# Tuning a nanobody against an HPt domain-containing protein

The starting design is a 126-residue nanobody modelled against a mostly helical surface of an HPt domain-containing protein from unclassified Desulfobacteraceae.

Target: MDHILDKQALMDMIDHNADLLKELIRLYLANLPKLMAQIKEGVLKKDGSMIEQPAHALKGMSYNISAQKIASAALTLEKTGRSNDLTQIQENYAVLEKEAQDLENVLNALLQSAG

Starting nanobody: QVQLVESGGGLVQAGDSLRLSCAASGRPISNVDMGWFRQALGKEREFVAVIAGVDDDTYYTDSVKGRFTISRDNAKNTVYLQMNSLKPEDTAVYYCARGFFIYIGGTVRESLIQYWGQGTQVTVSS

This is the structural model for those sequences.
Amino acid sequence: MDHILDKQALMDMIDHNADLLKELIRLYLANLPKLMAQIKEGVLKKDGSMIEQPAHALKGMSYNISAQKIASAALTLEKTGRSNDLTQIQENYAVLEKEAQDLENVLNALLQSAG
Amino acid sequence: QVQLVESGGGLVQAGDSLRLSCAASGRPISNVDMGWFRQALGKEREFVAVIAGVDDDTYYTDSVKGRFTISRDNAKNTVYLQMNSLKPEDTAVYYCARGFFIYIGGTVRESLIQYWGQGTQVTVSS
Repeated sequence: MDHILDKQALMDMIDHNADLLKELIRLYLANLPKLMAQIKEGVLKKDGSMIEQPAHALKGMSYNISAQKIASAALTLEKTGRSNDLTQIQENYAVLEKEAQDLENVLNALLQSAG
Repeated sequence: QVQLVESGGGLVQAGDSLRLSCAASGRPISNVDMGWFRQALGKEREFVAVIAGVDDDTYYTDSVKGRFTISRDNAKNTVYLQMNSLKPEDTAVYYCARGFFIYIGGTVRESLIQYWGQGTQVTVSS
């Protein structure tokens, strides 16, 4: 579970501020599906430039909440999009999609317990 | 407790350069977003620059691109803003900030900023 989201690191970064925690989670959950849809469209159109920008945003947003696994998966997509070498794009996207689904479940649970 | 103290402001002429410093204490600045905002008289505070914690990538508001450079020295726990080719419209109080600089649709939310410095005045005369 900590490999999806390092909750201790996140709480330390925000000085255990519950209101900031909720705001970060809500913002993340509001934007995650938008970024994933943009990446998916780039994958479907085989357009690396359409993949790179939303993958970069997802990487940064994920790093900010200490979600290292999805941040690494987003970095892979960012690099793939930058090079426009899409030979492994289906495998790379599948990893990202799985990590996004796992993180979304963890964040919803964390938001519920934060009230 | 994090404290941010800006220095290096002053009165200069258009075309001059200034270097602002932000000395942080309490917690390291490595691997966190650090940035600068500014507030001109009678206006709302606006985003200027950020150096991202994830990869030290930098972002700037359009009006300062190519003229301003943000950097940091983790050993000195200090963030810098090098301001070149200053214009009268750069006149403002400059604030150092630590927090979460999230860029979606070209916006940065101040509600995600955890710590602010008290500001340093930069005045650029024509």

Numbering is sequential along each chain, without an antibody scheme. The binder's CDR3 lays Phe100, Ile102 and Leu112 across a hydrophobic patch that includes target Met13, Leu24 and Leu27. CDR2 meets target His56, Lys59 and Tyr63, while CDR1 adds hydrogen bonds.

All structures and effects described here are computed predictions, unverified by experiment. Each round mutates the reference, meaning the best binder design so far.

## Round 1

Phe100Gln replaces a ring resting against target Met13, Ile14, Leu20, Leu24 and Asn64, while Ile104His changes a contact with target Asn31. Predicted association is strongly disfavored relative to the reference. No reliable pose emerges, plausibly because polar side chains cover the hydrophobic patch poorly.

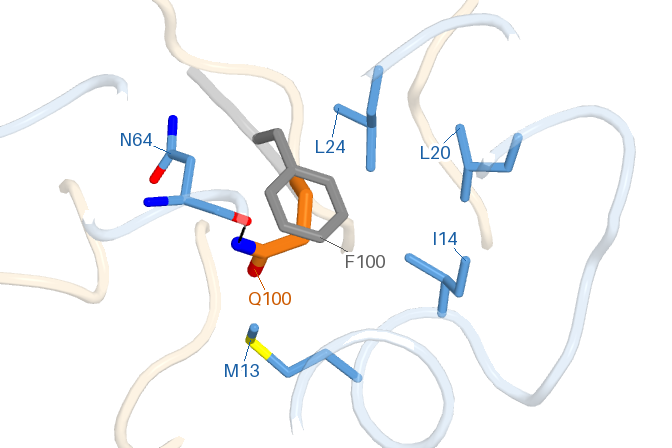
Phe100Gln (old side chain gray, new orange) with target Met13, Ile14, Leu20, Leu24 and Asn64 (blue). Only one of the repeated predictions is pictured each time, with dashes for its possible hydrogen bonds; the text goes by what most predictions agree on, which may be fewer bonds.

## Round 2

Arg27Tyr, Phe100Leu and Arg109Trp alter, respectively, a hydrogen bond to the target's Asp12 backbone, the ring on the patch and a slight contact with target Leu27. Computed affinity declines sharply. The binder cannot be placed confidently; leucine may fill the ring's space poorly, though any of the three could be responsible.

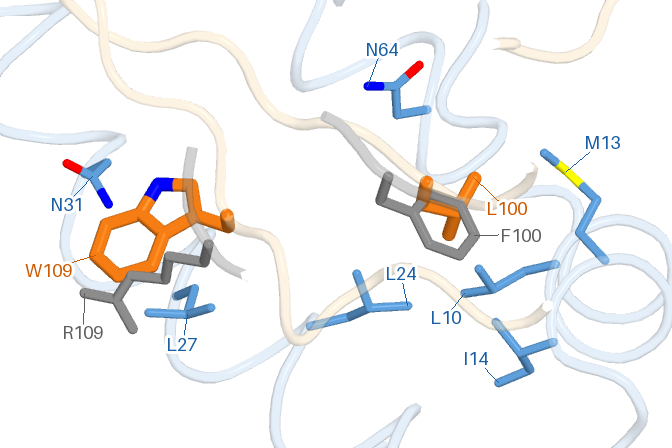
Phe100Leu and Arg109Trp with target Met13, Ile14, Leu24, Leu27 and Asn31.

## Round 3

Val54Ala trims a side chain lying against target Tyr63, and Glu110Ser replaces an acid with no stable contact. The pair is predicted to be highly beneficial for binding and is carried forward.

Ala54 still meets Tyr63, and Ser110 grazes target Leu27 and Asn31. Binder Ile104 moves from target Asn31 to Leu35, and binder Arg27 gains target Met13, while binder Phe100 and Ser111 lose target Leu20 and Glu23, respectively. Removing a charge beside the hydrophobic patch may ease its burial.

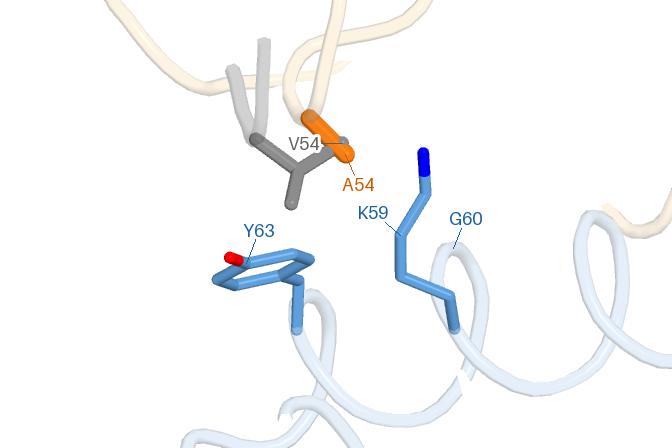
Val54Ala with target Lys59, Gly60 and Tyr63.

## Round 4

Gly105Asn changes a residue skimming target Gln53, and Leu112Trp enlarges one seated on target Leu20, Glu23 and Leu24. Modelled affinity stands far below that of the reference. Asn105 still skims Gln53, but Trp112 misses Leu24, and binder Phe100 loses target Asn64. The indole may be too bulky for this site.

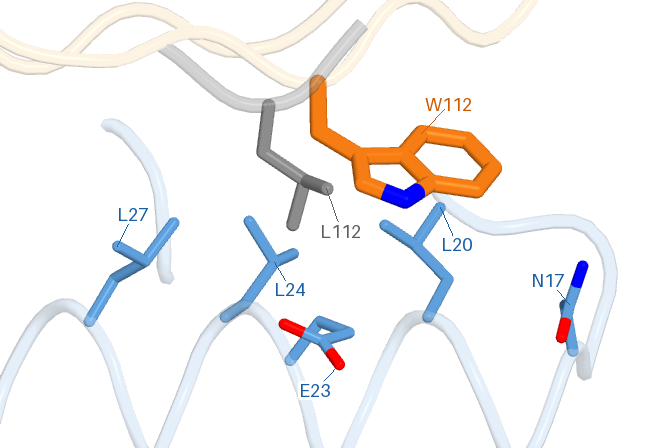
Leu112Trp with target Leu20, Glu23 and Leu24.

## Round 5

Phe100Asn removes the ring from the patch, while Gln114Leu replaces a residue that hydrogen-bonds to the target's Met13 backbone and touches Leu20. The variant is predicted to be a much worse binder. Asn100 keeps only target Met13 and Leu24. Leu114 packs against Met13, Ile14 and Leu20, apparently without making up for the missing ring and hydrogen bond.

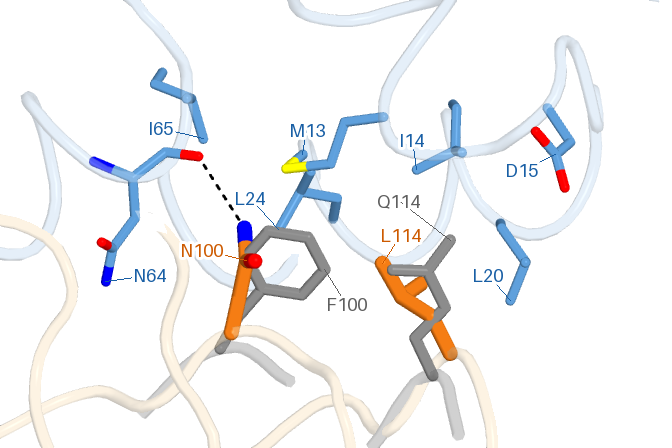
Phe100Asn and Gln114Leu with target Met13, Ile14, Leu20 and Leu24.

## Round 6

Ala52Ser changes a residue with no lasting contact, and Ala54Val restores valine against target Tyr63. Predicted association is on par with the reference, which is retained. Ser52 finds no partner, Val54 keeps Tyr63, and binder Gln114 gains a hydrogen bond to target Asp15. Tolerance of valine hints that Glu110Ser mattered more in round 3.

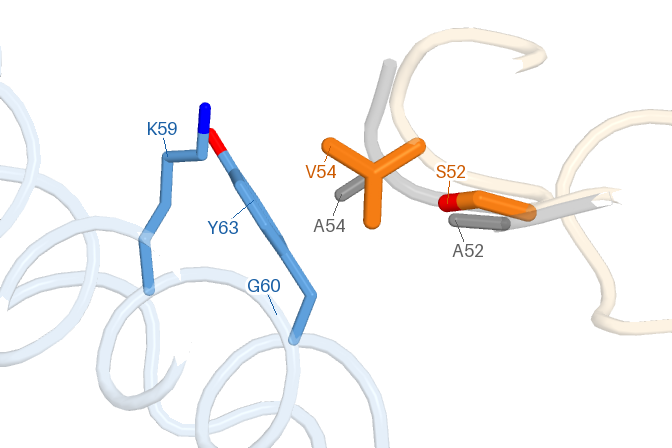
Ala54Val and Ala52Ser with target Lys59, Gly60 and Tyr63.

## Round 7

Tyr103Val shrinks a ring that just reaches target Ala57, and Ile104Asp replaces a contact with target Leu35. Computed affinity improves, making this the reference. Val103 grazes Ala57, Asp104 brushes target Leu35 and Gln38, and binder Gln114 hydrogen-bonds to target Asp15. These light contacts do not clearly explain the gain, though nearby target Lys34 might favor an acid.

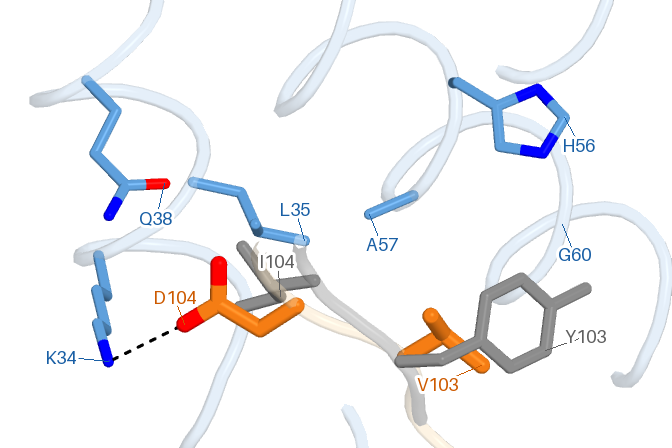
Ile104Asp and Tyr103Val with target Lys34, Leu35, Gln38 and Ala57.

## Round 8

Gly53Asp alters a residue faintly touching target Tyr63, while Ile102Leu reshapes one nestled against target Leu27, Asn31 and Met61. The pair is expected to be very detrimental to binding. Asp53 has no stable partner, Leu102 loses Leu27, and the binder's own Asn31 and Ala54 leave Tyr63. Replacing glycine may distort CDR2, and leucine's branching may fit less well.

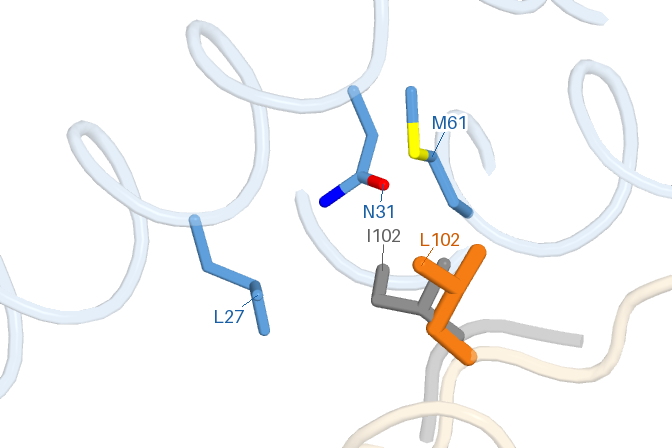
Ile102Leu with target Leu27, Asn31 and Met61.

## Round 9

Ala54Ser adds a hydroxyl beside target Tyr63, Ile102Val shortens the side chain on target Leu27, Asn31 and Met61, and Gly106Asn changes a residue without a regular partner. Predicted affinity stands above that of the reference, so all three are kept.

Ser54 and Val102 preserve their contacts, and Asn106 stays unengaged. Binder Val103 settles onto target Ala57, while binder Gln114 loses its bond to target Asp15. Valine may suit because it keeps isoleucine's beta branching with less bulk, but its contribution is not isolated.

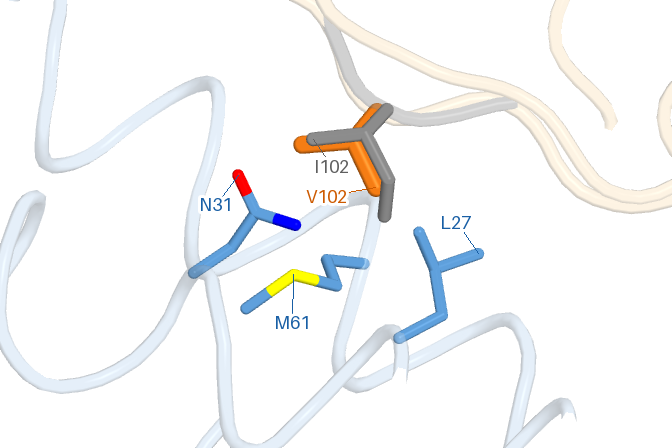
Ile102Val with target Leu27, Asn31 and Met61.

## Round 10

Asp104Lys reverses a charge that now lacks a stable contact, and Leu112Asn replaces the leucine on target Leu20, Glu23 and Leu24. The variant is modelled as a far worse binder. No dependable pose results; lost hydrophobic packing or repulsion from target Lys34 could contribute.

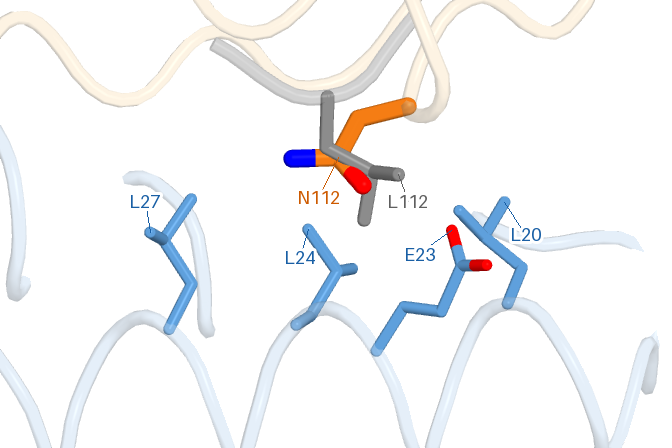
Leu112Asn with target Leu20, Glu23, Leu24 and Leu27.

## Round 11

Arg27Trp replaces a residue that bonds to the target's Asp12 backbone and now salt-bridges Asp15. Phe100Pro removes the ring from target Met13, Ile14, Leu24 and Asn64. Computed association is heavily disfavored. The pose is uncertain, but tryptophan cannot form the salt bridge, and proline may bend CDR3.

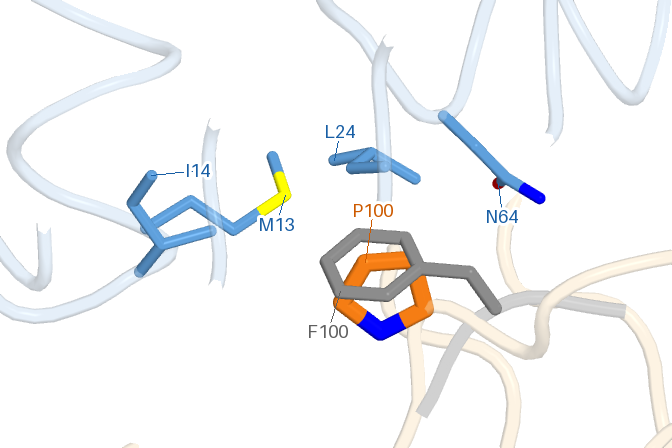
Phe100Pro, laid onto the reference pose, with target Met13, Ile14, Leu24 and Asn64.

## Round 12

Asp55Glu lengthens the acid paired with target Lys59, and Val102Arg replaces the valine on target Leu27, Asn31 and Met61. Predicted affinity declines steeply.

The binder shifts, with Arg102 now against target Gly60 and making a backbone hydrogen bond with Asn64. Glu55 keeps its salt bridge but approaches target Glu78. Arginine is probably too large and polar for valine's place, and the neighboring acids may repel.

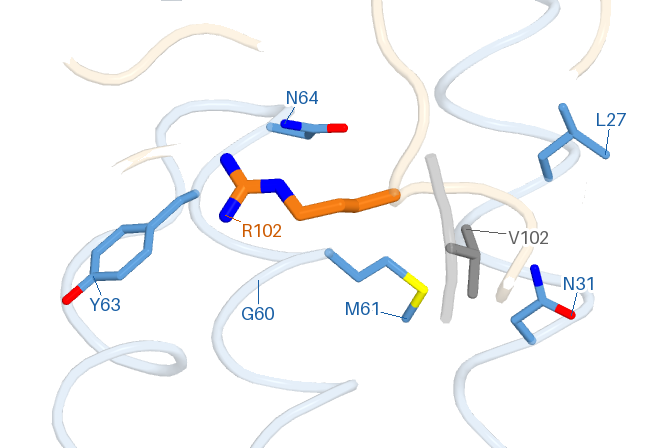
Val102Arg with target Leu27, Asn31, Gly60, Met61 and Asn64.

## Round 13

Ser54Thr, Asp55Asn and Phe100Val change the contacts with target Tyr63, Lys59 and the hydrophobic patch, respectively. Together they are predicted to be severely detrimental to binding. No trustworthy pose is found, perhaps because asparagine lacks the charge for a salt bridge and valine cannot span the patch.

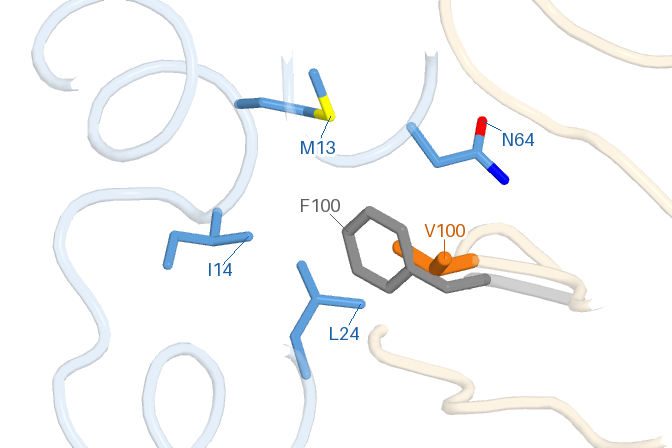
Phe100Val with target Met13, Ile14, Leu24 and Asn64.

## Round 14

Ser54Gln extends the residue on target Tyr63, and Asp55Gly removes the partner of target Lys59. Modelled affinity stands below that of the reference. Gln54 keeps Tyr63, but binder Asn31 leaves it, and Gly55 makes no lasting contact. Binder Gln114 switches its hydrogen bond from target Met13 to Asp15. The missing salt bridge is a plausible cause.

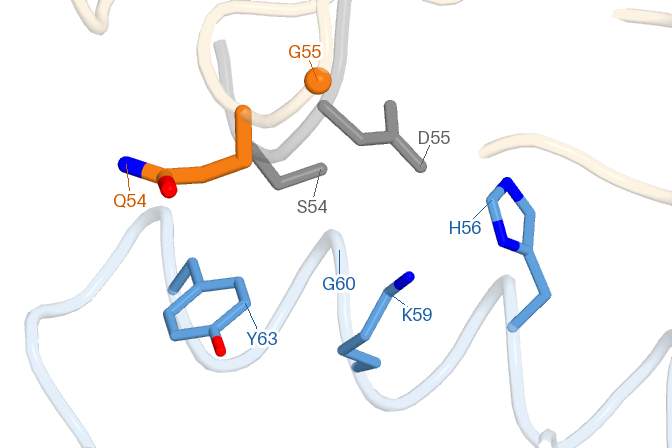
Ser54Gln and Asp55Gly with target His56, Lys59, Gly60 and Tyr63.

## Round 15

Leu112His replaces the leucine against target Leu20, Glu23 and Leu24, and Tyr115Arg changes a hydrogen-bond partner of target Asp15. The variant is expected to be a much poorer binder. Its placement is unresolved; histidine may match the leucine-rich surface badly, though losing the tyrosine could also matter.

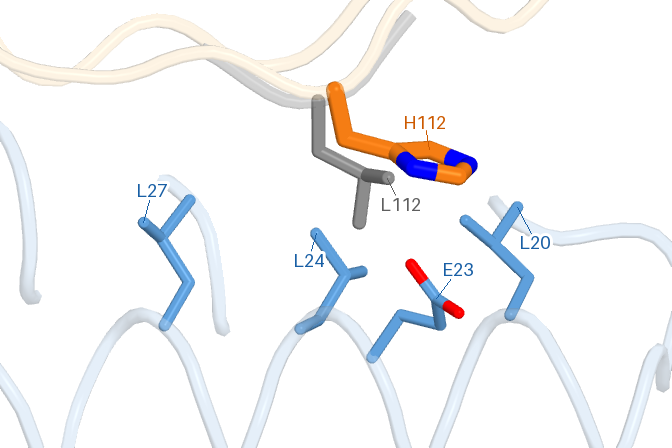
Leu112His with target Leu20, Glu23, Leu24 and Leu27.

## Round 16

Arg27Glu reverses the charge facing target Asp12 and Asp15, while Gly105Pro stiffens the loop where it grazes target Gln53. Predicted association is strongly disfavored. Glu27 lies near Asp15, suggesting repulsion. Pro105 rests on Gln53, but binder Asn31 and Val103 lose target Tyr63 and Ala57, respectively.

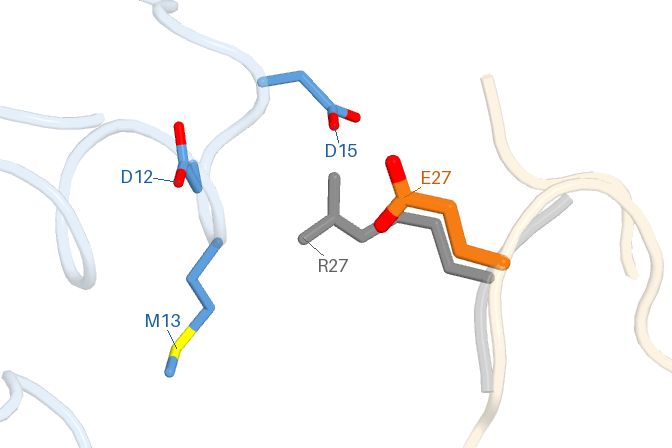
Arg27Glu with target Asp12, Met13 and Asp15.

## What this target wants from a binder

The best design comes from round 9 and is predicted to bind far better than the start. It carries Val54Ser, Ile102Val, Tyr103Val, Ile104Asp, Gly106Asn and Glu110Ser.

Final nanobody: QVQLVESGGGLVQAGDSLRLSCAASGRPISNVDMGWFRQALGKEREFVAVIAGSDDDTYYTDSVKGRFTISRDNAKNTVYLQMNSLKPEDTAVYYCARGFFVVDGNTVRSSLIQYWGQGTQVTVSS

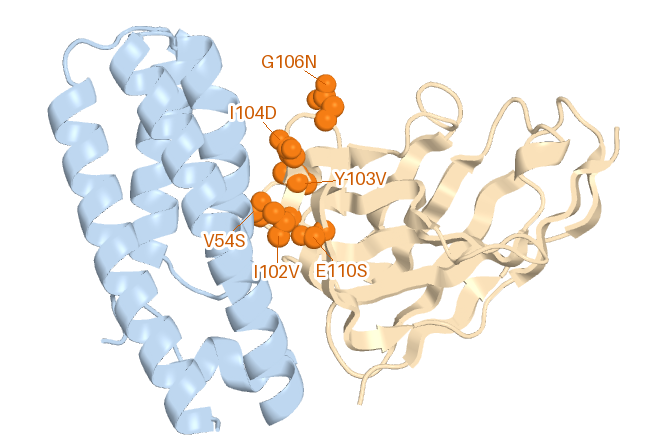
The final complex, with the target pale blue, the binder pale orange and side chains that differ from the start as orange spheres.

The predictions favor a closely fitted hydrophobic core in CDR3: phenylalanine at 100 over target Met13, Ile14 and Leu24, leucine at 112 over target Leu20 and Leu24, and a beta-branched residue at 102 against target Leu27 and Met61.

Around it they favor complementary charges, with binder Arg27 facing target Asp15 and binder Asp55 facing target Lys59. Hydrogen bonds from binder Asp33, Asp57, Tyr59, Arg109, Gln114 and Tyr115 complete the rim. Position 54 accepts several small side chains, and gains accompany valine at 103, aspartate at 104 and serine at 110.

The predictions discourage polar or oversized residues in the core, smaller substitutes for Phe100, and loss of either salt bridge. Because every round combines mutations, these preferences for individual positions remain inferences.